# Side-chain replacements in a minibinder against a WGR domain-containing protein

The target is a WGR domain-containing protein from the Rickettsiales endosymbiont of Trichoplax sp. H2.

Target sequence: MNIKNQLPAIESIKWKRYKFESENRYYVIILQQNLFHEWSIIKYYGGKFNKLGNMKIEICDSYEDAQNKIEKLQNKRKSRKYILKNTKKGKLGINFEKTNLFTGNMV

Starting binder sequence: SNLSPNAKIVGEKLIERIQAQPPGLGLTEDQMKRRAKAELKLVRKRLPGAITDKEFRMLIRLANEAAREAAAQ

The predicted pose of the binder on its target:
Amino acid sequence: MNIKNQLPAIESIKWKRYKFESENRYYVIILQQNLFHEWSIIKYYGGKFNKLGNMKIEICDSYEDAQNKIEKLQNKRKSRKYILKNTKKGKLGINFEKTNLFTGNMV
Amino acid sequence: SNLSPNAKIVGEKLIERIQAQPPGLGLTEDQMKRRAKAELKLVRKRLPGAITDKEFRMLIRLANEAAREAAAQ
């Protein structure tokens, strides 16, 4: 079975990440394409101070469908007193302007 | 690495997704590992027989290594 044509190239420039935090909990939403180029929403959530967090993935009908669903998820987090945090902090810690790993200038 | 051509393609695409994340995302190594495993399971579901059980386990290990490297940056 030749699978090369069934795993198309990605459109990473449209990928987005939203990190929400409350006092003791986190909720991370990732918009990305899966290996089959389908738009999907990946949700990571749990308590900040343990290793029990959950992950759920929803495959969306389109980029626009995914954007609408993300808007609903964001509104729900705001109503539950979560605060949207800057996503530039993290284990990667890489200054986006100083690296080509995540731009179209990389090969 | 003793991977078939199909397994190499899956591995390359999966590692691209792990490495394509914007800086400062804040995902933990475990979160990246869980995502990678879910993607590999989707390959087995959508393309039955494309990779062997042994190749699936090898790709998990390769993805885990990529997640560790990405988390350390």

Nothing here is measured: every structure and every effect on binding is a model's prediction.

1. We try Gly24→Ala + Leu25→Ile + Leu27→Arg + Arg46→Ile in the binder, and predicted binding drops steeply. The starting design has Leu25 against the target's Arg17, Leu27 against its Ile30 and Tyr44, and Arg46 on its Phe36, salt-bridged to its Glu38. The variant has no reliable pose, so we cannot say which of these contacts fails. The starting design remains the current lead.

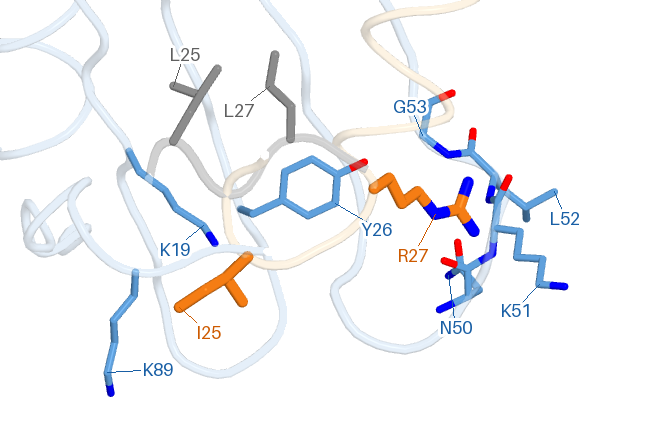
Leu25→Ile and Leu27→Arg, with the variant overlaid on the earlier pose near the target's Lys19, Tyr26 and Leu52; old side chains are gray, new ones orange and target residues blue. The close-ups each come from a single predicted structure, whose polar contacts are dashed; some don't hold up in repeat predictions, and the text doesn't count them.

2. Lys8→Gln + Ala70→Tyr appears beneficial to predicted binding. Neither old residue holds the target; Gln8 only grazes its Phe102, and Tyr70 makes no lasting contact. The binder shifts, however, and the backbone of its Gly24 and Leu25 now hydrogen-bonds to the target's Lys19. Any benefit is probably indirect. This variant becomes the current lead.

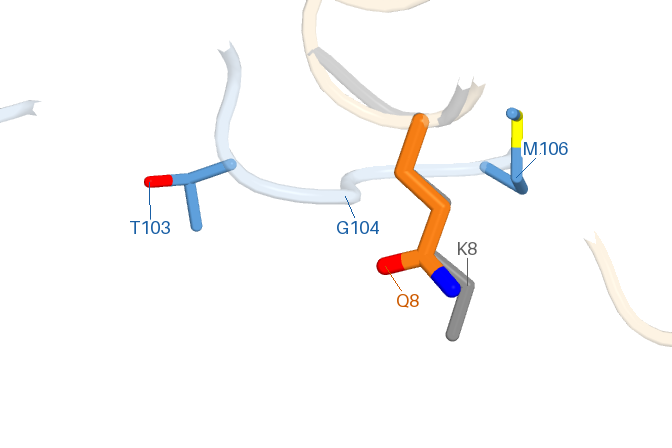
Lys8→Gln, with the old binder overlaid on the new pose, near the target's Thr103, Gly104 and Met106.

3. The Pro5→Ser + Glu16→Trp + Leu27→Gly + Arg46→Tyr variant brings no predicted gain or loss. Trp16 finds the target's hydrophobic Ile10, Ile94 and Phe96, while Gly27 gives up packing on its Val28 and Tyr44. Tyr46 keeps the target's Phe36 and trades the salt bridge to its Glu38 for a hydrogen bond. Gains and losses may cancel, and the current lead stands.

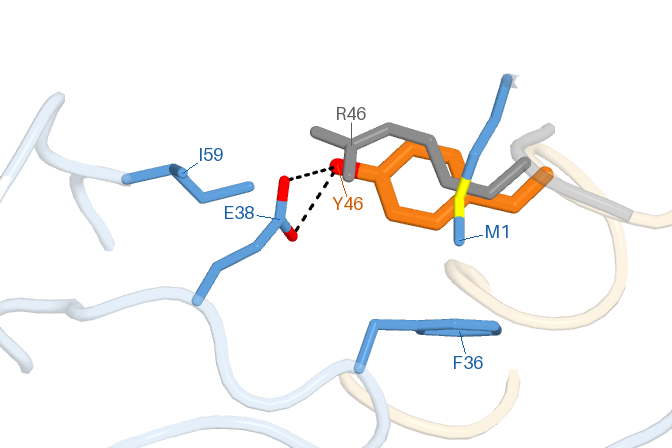
Arg46→Tyr beside the target's Phe36, Glu38 and Ile59.

4. With Gln31→Arg + Arg35→Tyr, the modelled complex seems about as tightly bound. Both positions lie in the binder's second helix. Arg31 preserves a hydrogen bond to the target's Tyr26, and Tyr35 preserves one to its Gln32, along with packing on its Ile42. The new side chains apparently do enough of the old jobs, but neither is kept.

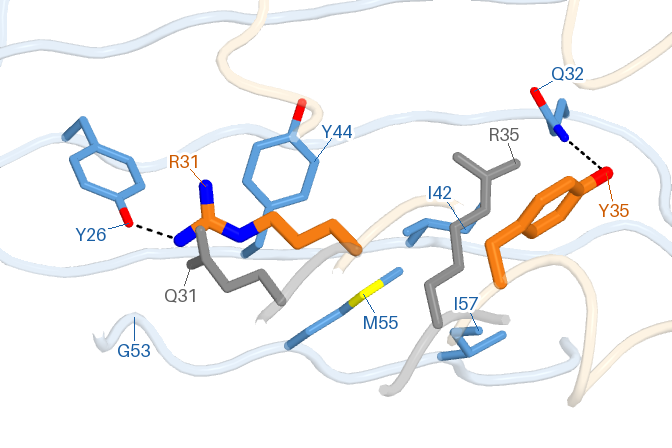
Gln31→Arg and Arg35→Tyr among the target's Tyr26, Gln32, Ile42 and Tyr44.

5. If the binder undergoes Arg17→Asn + Arg35→Tyr, its complex is predicted to form about as readily. The binder's Arg17, in the first helix, hydrogen-bonds to the backbone of the target's Gln33 and Asn34. The shorter Asn17 loses these bonds and rests on the target's Trp15, which suggests they are dispensable. We stay with the current lead.

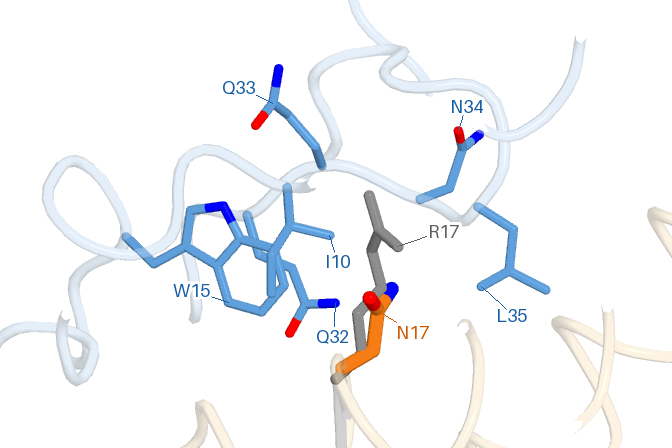
Arg17→Asn, with the old binder overlaid on the new pose, near the target's Trp15, Gln33 and Asn34.

6. We try Arg35→Ile + Arg46→Gln; binding falls sharply, per the model. Ile35 still touches the target's Ile42 but cannot hydrogen-bond to its Gln32 or Tyr44. Neutral Gln46 stays on the target's Phe36 and loses the salt bridge to its Glu38. Either loss could be responsible, and we discard the pair.

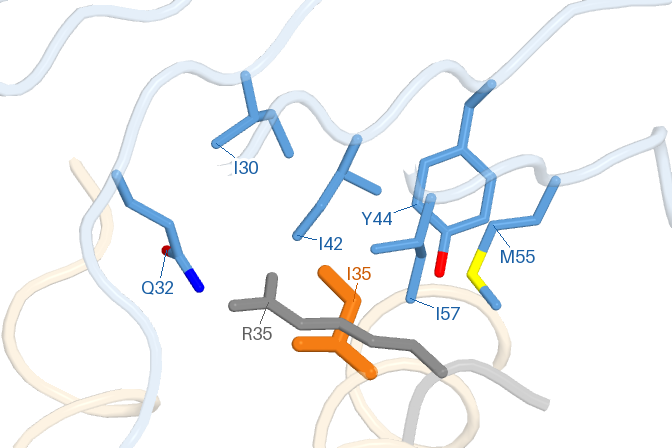
Arg35→Ile beside the target's Gln32, Ile42 and Tyr44.

7. Gly11→Leu + Ile15→Thr + Pro23→Glu + Arg35→Ile appears, in the model, to help binding. Leu11 and Thr15 make no lasting contact, Glu23 meets the target's Lys91, and Ile35 again sits on its Ile42. In the shifted pose, the binder's Leu14 gains the target's Leu35, and its Leu25 gains the target's Trp15 and Lys16. We cannot apportion credit, but Ile35 is tolerated here, so suspicion for the previous drop falls on Gln46. All four replacements enter the current lead.

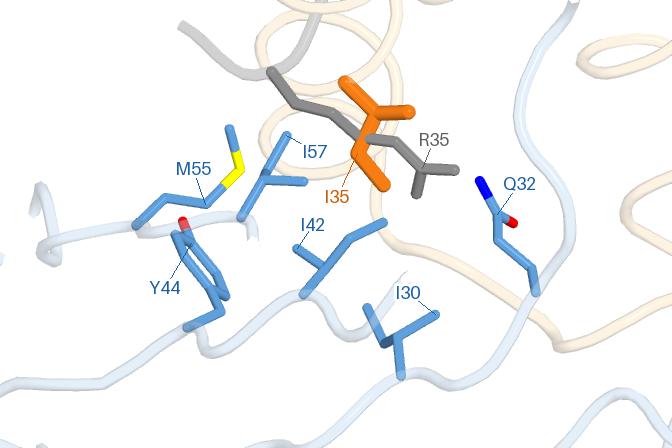
Arg35→Ile among the target's Ile30, Ile42 and Met55.

8. The Pro22→Lys + Asn64→Asp variant is predicted to bind better and becomes the current lead. Neither position holds the target before or after. The pose moves, and the binder's Asn6 hydrogen-bonds to the backbone of the target's Met1 and Ile3, while some other contacts go. Removing a helical proline might ease the fold, but the contacts do not establish a cause.

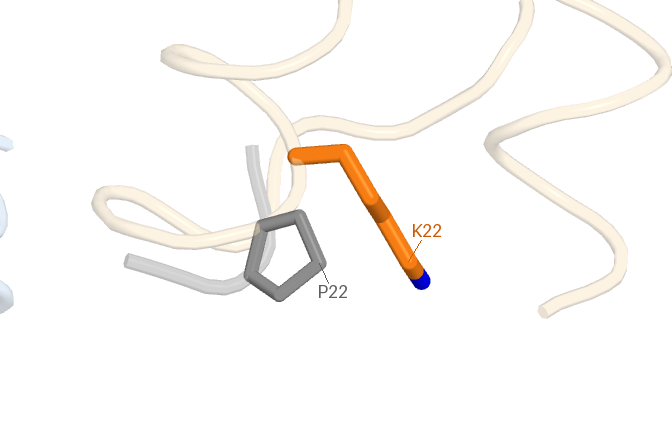
Pro22→Lys, with the old binder overlaid on the new pose and no target residue near enough to draw.

9. With Glu23→Asp + Leu27→Phe + Glu39→Leu + Tyr70→Arg, the modelled complex seems far more loosely bound. Asp23 lies against the target's Lys91, Phe27 keeps leucine's partners, and Arg70 stays clear. Leu39 retains packing but loses glutamate's hydrogen bonds to the target's Gln32 and Leu35 backbone. Leaving those polar groups unpaired is a plausible cost, though bulk at binder position 27 may also matter. None is kept.

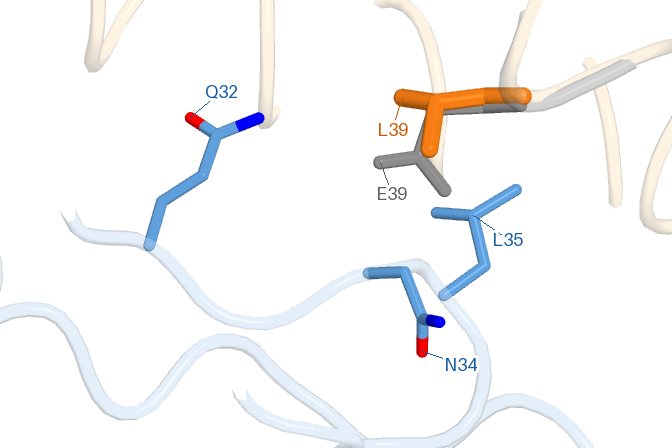
Glu39→Leu beside the target's Gln32, Asn34 and Leu35.

10. If the binder undergoes Glu16→Pro + Leu27→Tyr, its complex is expected to form less readily. Pro16 still touches the target's Phe96, and Tyr27 keeps its Arg17 and Ile30 while adding a hydrogen bond to its Gln32. Yet the pose shifts and the binder's Asn6 lets go. Proline may distort the first helix, or the ring may crowd the loop. The current lead stands.

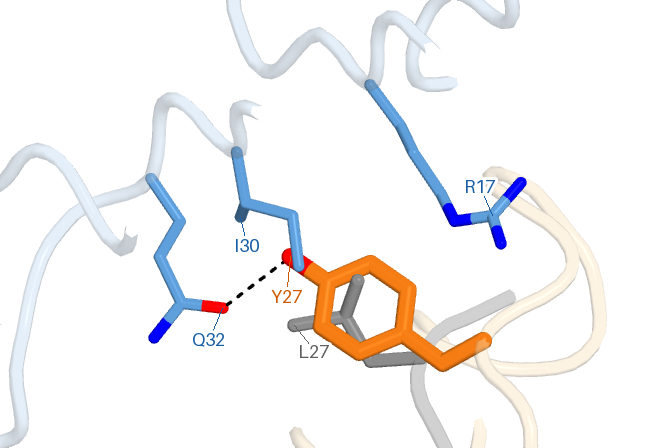
Leu27→Tyr beside the target's Arg17, Ile30 and Gln32.

11. We try Gln31→Glu + Glu65→Gln, and computed binding holds steady. Glu31 stays on the target's Tyr44 and adds a salt bridge to its Arg17, while Gln65 brushes its Met106. The binder's Leu25 loses its backbone hydrogen bond to that same arginine, so one interaction may simply displace another. We keep neither replacement.

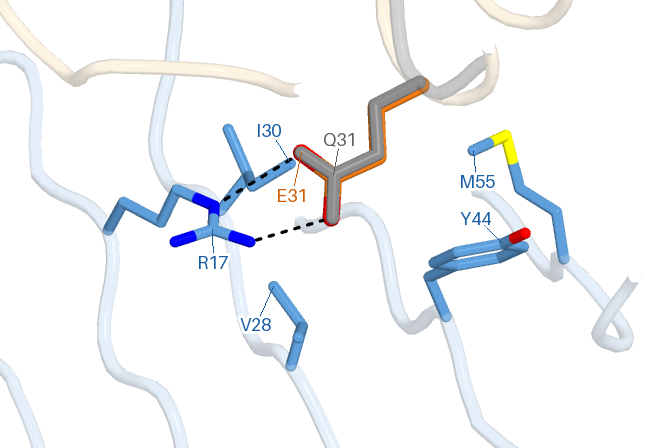
Gln31→Glu near the target's Arg17 and Tyr44.

12. Glu16→Phe + Arg17→Ile + Leu42→Tyr + Leu47→Val appears inconsequential for predicted binding. Phe16 spreads onto the target's Ile10 and Ser12, and Tyr42 hydrogen-bonds to its Glu38. Against that, Ile17 loses arginine's hydrogen bonds, and the smaller Val47 leaves the target's Ile3 and Gln6. This looks like an even trade, and the current lead is unchanged.

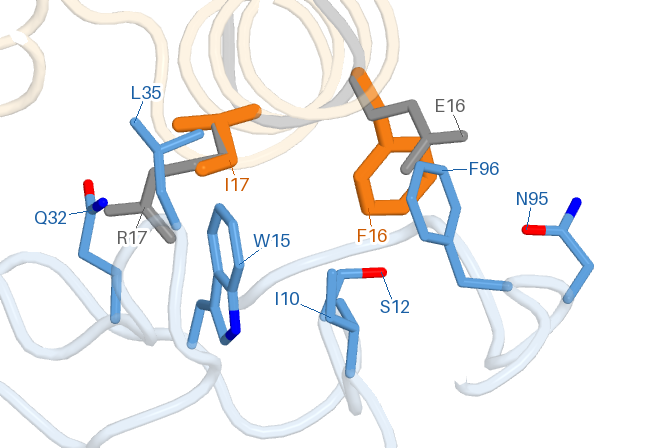
Arg17→Ile and Glu16→Phe, with the old binder overlaid on the new pose, near the target's Ile10, Trp15 and Phe96.

13. The Glu12→Gln + Glu69→Leu variant is neither better nor worse in the model. Binder position 12 stays off the target, and Leu69, in the third helix, only skims the target's Leu101. Neighbors in that helix reach the target's Phe102, but these contacts seem to add little. We leave both out.

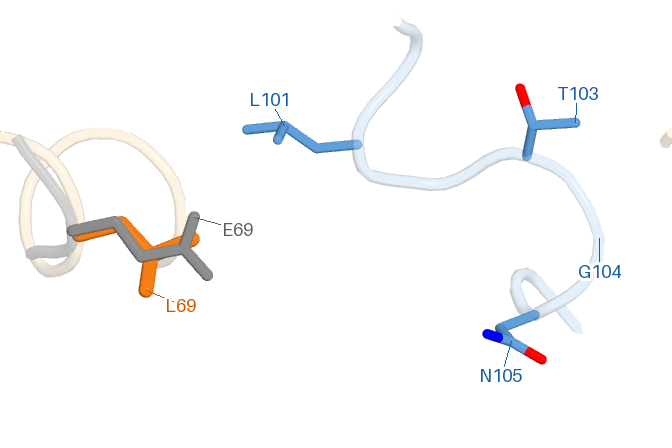
Glu69→Leu near the target's Leu101 and Thr103.

14. With Glu23→Lys + Glu69→Ile, the predicted complex seems just as tightly bound. Lys23 gains a hydrogen bond to the backbone of the target's Asn95 just as the binder's Gln19 loses one there. Ile69 makes only glancing contact. The charge at binder position 23 does not seem decisive, and we retain the current lead.

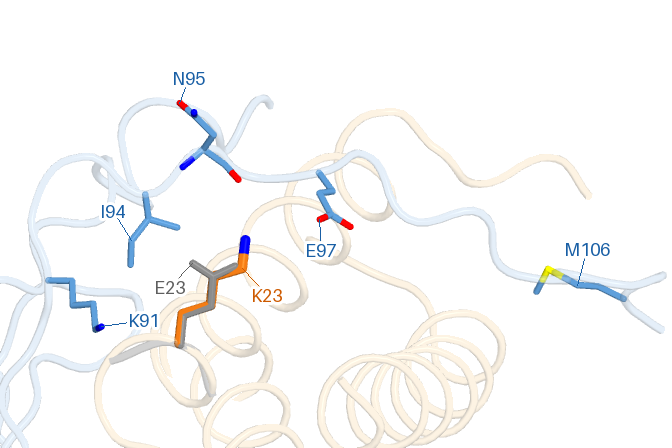
Glu23→Lys near the target's Lys91, Asn95 and Glu97.

15. If the binder undergoes Gln19→Ala + Leu47→Thr, the model expects its complex to form as readily. Ala19 gives up the target's Ile94, Asn95 and Phe96. Thr47 loses its Ile3 and Gln6 but keeps its Phe36. The lost contacts are probably peripheral; neither replacement is carried forward.

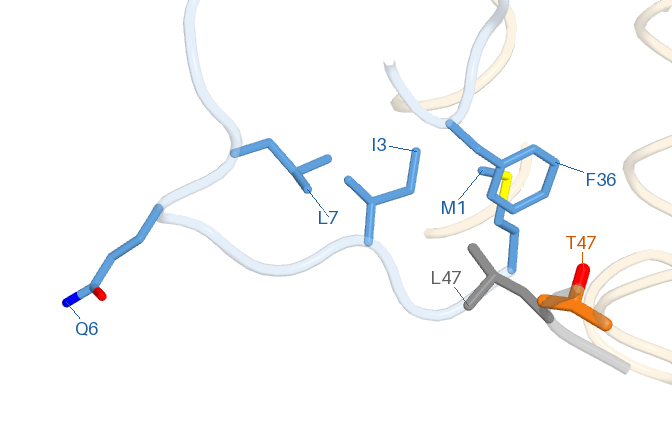
Leu47→Thr near the target's Ile3, Gln6 and Phe36.

16. We try Arg17→Asp + Ile35→Leu; modelled binding stays level. Asp17 loses the hydrogen bonds to the target's Gln33 and Asn34 and hardly reaches its Trp15. Leu35 in the binder keeps the target's Ile42 but not its Met55. Even charge reversal at binder position 17 seems tolerated, though the current lead stays.

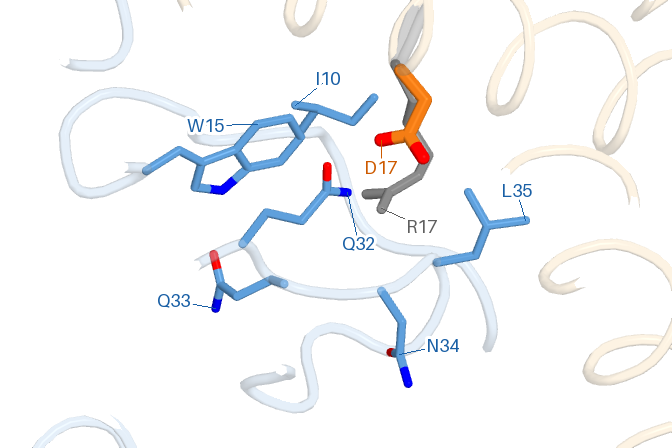
Arg17→Asp near the target's Trp15, Gln33, Asn34 and Leu35.

17. Arg17→Tyr + Ile35→Ala + Leu42→Pro + Glu69→Arg appears to leave predicted binding unchanged. Tyr17 hydrogen-bonds to the target's Gln32, which the binder's Glu39 releases. Ala35 and Pro42 give up most of their packing, while Arg69 reaches the target's Phe102. The contacts do not readily explain why a helical proline is tolerated. We keep none of these.

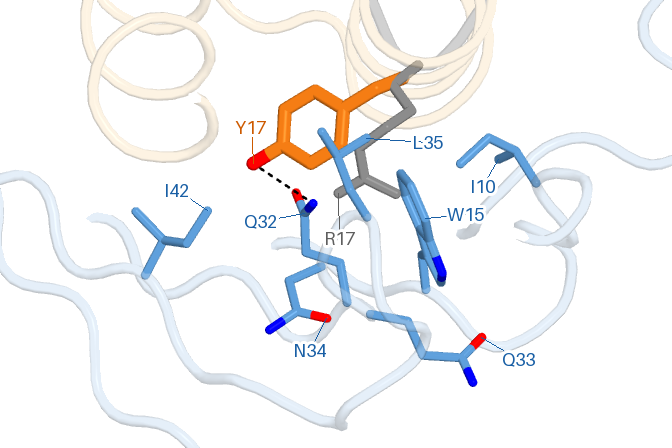
Arg17→Tyr near the target's Trp15, Gln32 and Leu35.

18. The Glu12→Ala + Ala20→Ser + Ala38→Ser + Leu42→Ala variant shows no computed gain or loss. Ser20 settles against the target's Trp15 and Ile94, while Ala12 and Ser38 make little or no contact. Ala42 loses the target's Asn34 and scarcely reaches its Phe36, again suggesting that leucine is optional there. The current lead remains.

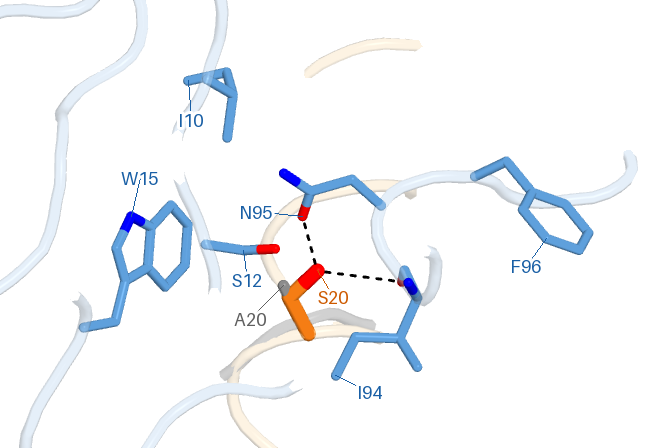
Ala20→Ser near the target's Trp15, Ile94 and Phe96.

19. With Gln21→Tyr + Glu65→Arg, the modelled complex seems about equally tight. Tyr21 preserves the hydrogen bond to the target's Gln32 and lays its ring against Trp15 of the target. Arg65 hydrogen-bonds to the target's Asn105. These extra contacts bring no evident advantage, and the pair is not kept.

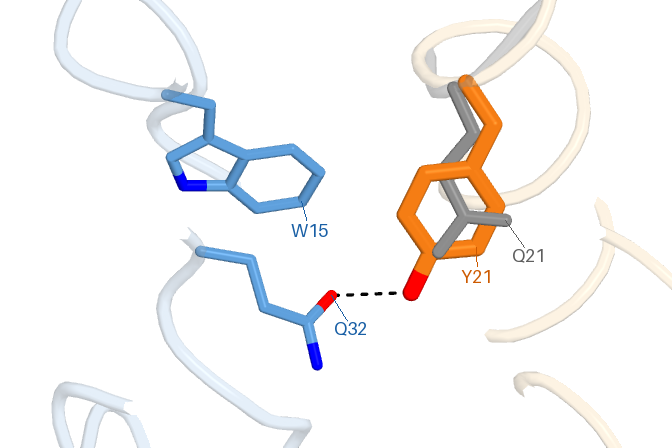
Gln21→Tyr beside the target's Trp15 and Gln32.

The best design is variant 8, which carries Lys8→Gln + Gly11→Leu + Ile15→Thr + Pro22→Lys + Pro23→Glu + Arg35→Ile + Asn64→Asp + Ala70→Tyr. It is predicted to bind far better than the starting design, with a confidently modelled interface.

Final binder sequence: SNLSPNAQIVLEKLTERIQAQKEGLGLTEDQMKRIAKAELKLVRKRLPGAITDKEFRMLIRLADEAAREYAAQ

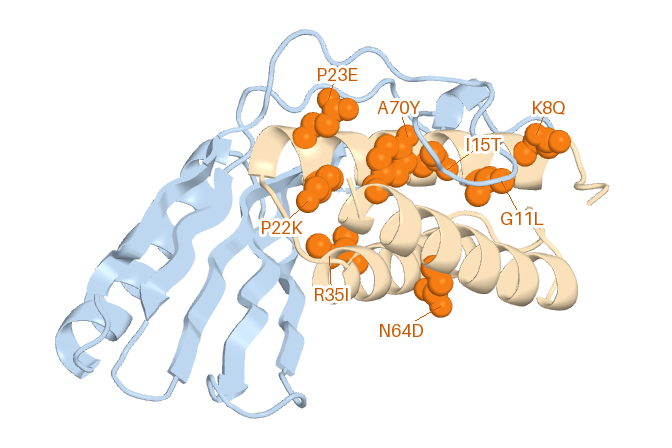
The whole final complex, with the target pale blue, the binder pale orange and side chains that differ from the start as orange spheres.

So what does this target want? The predictions favor nonpolar packing secured by a few polar links, mainly from the binder's first two helices. Binder residues Leu14, Leu25 and Ile35 cover the target's Leu35, Trp15 and Ile42 respectively, and Leu42, Val43 and Leu47 gather around its Phe36. Binder position 46 seems to need a side chain that can bond to the target's Glu38: arginine serves, as apparently does tyrosine, whereas isoleucine and glutamine occur only in much poorer variants. Glu39 is worth retaining for its hydrogen bond to the backbone of the target's Leu35.

The predictions also favor keeping binder position 27 leucine-sized or smaller, since arginine, phenylalanine and tyrosine each accompany a decline, and avoiding proline at position 16. Binder positions 17, 31, 35, 42 and 47 accept varied side chains, and added contacts with the target's C-terminal tail bring no clear benefit on their own. Because replacements always come in groups, each of these preferences remains an inference.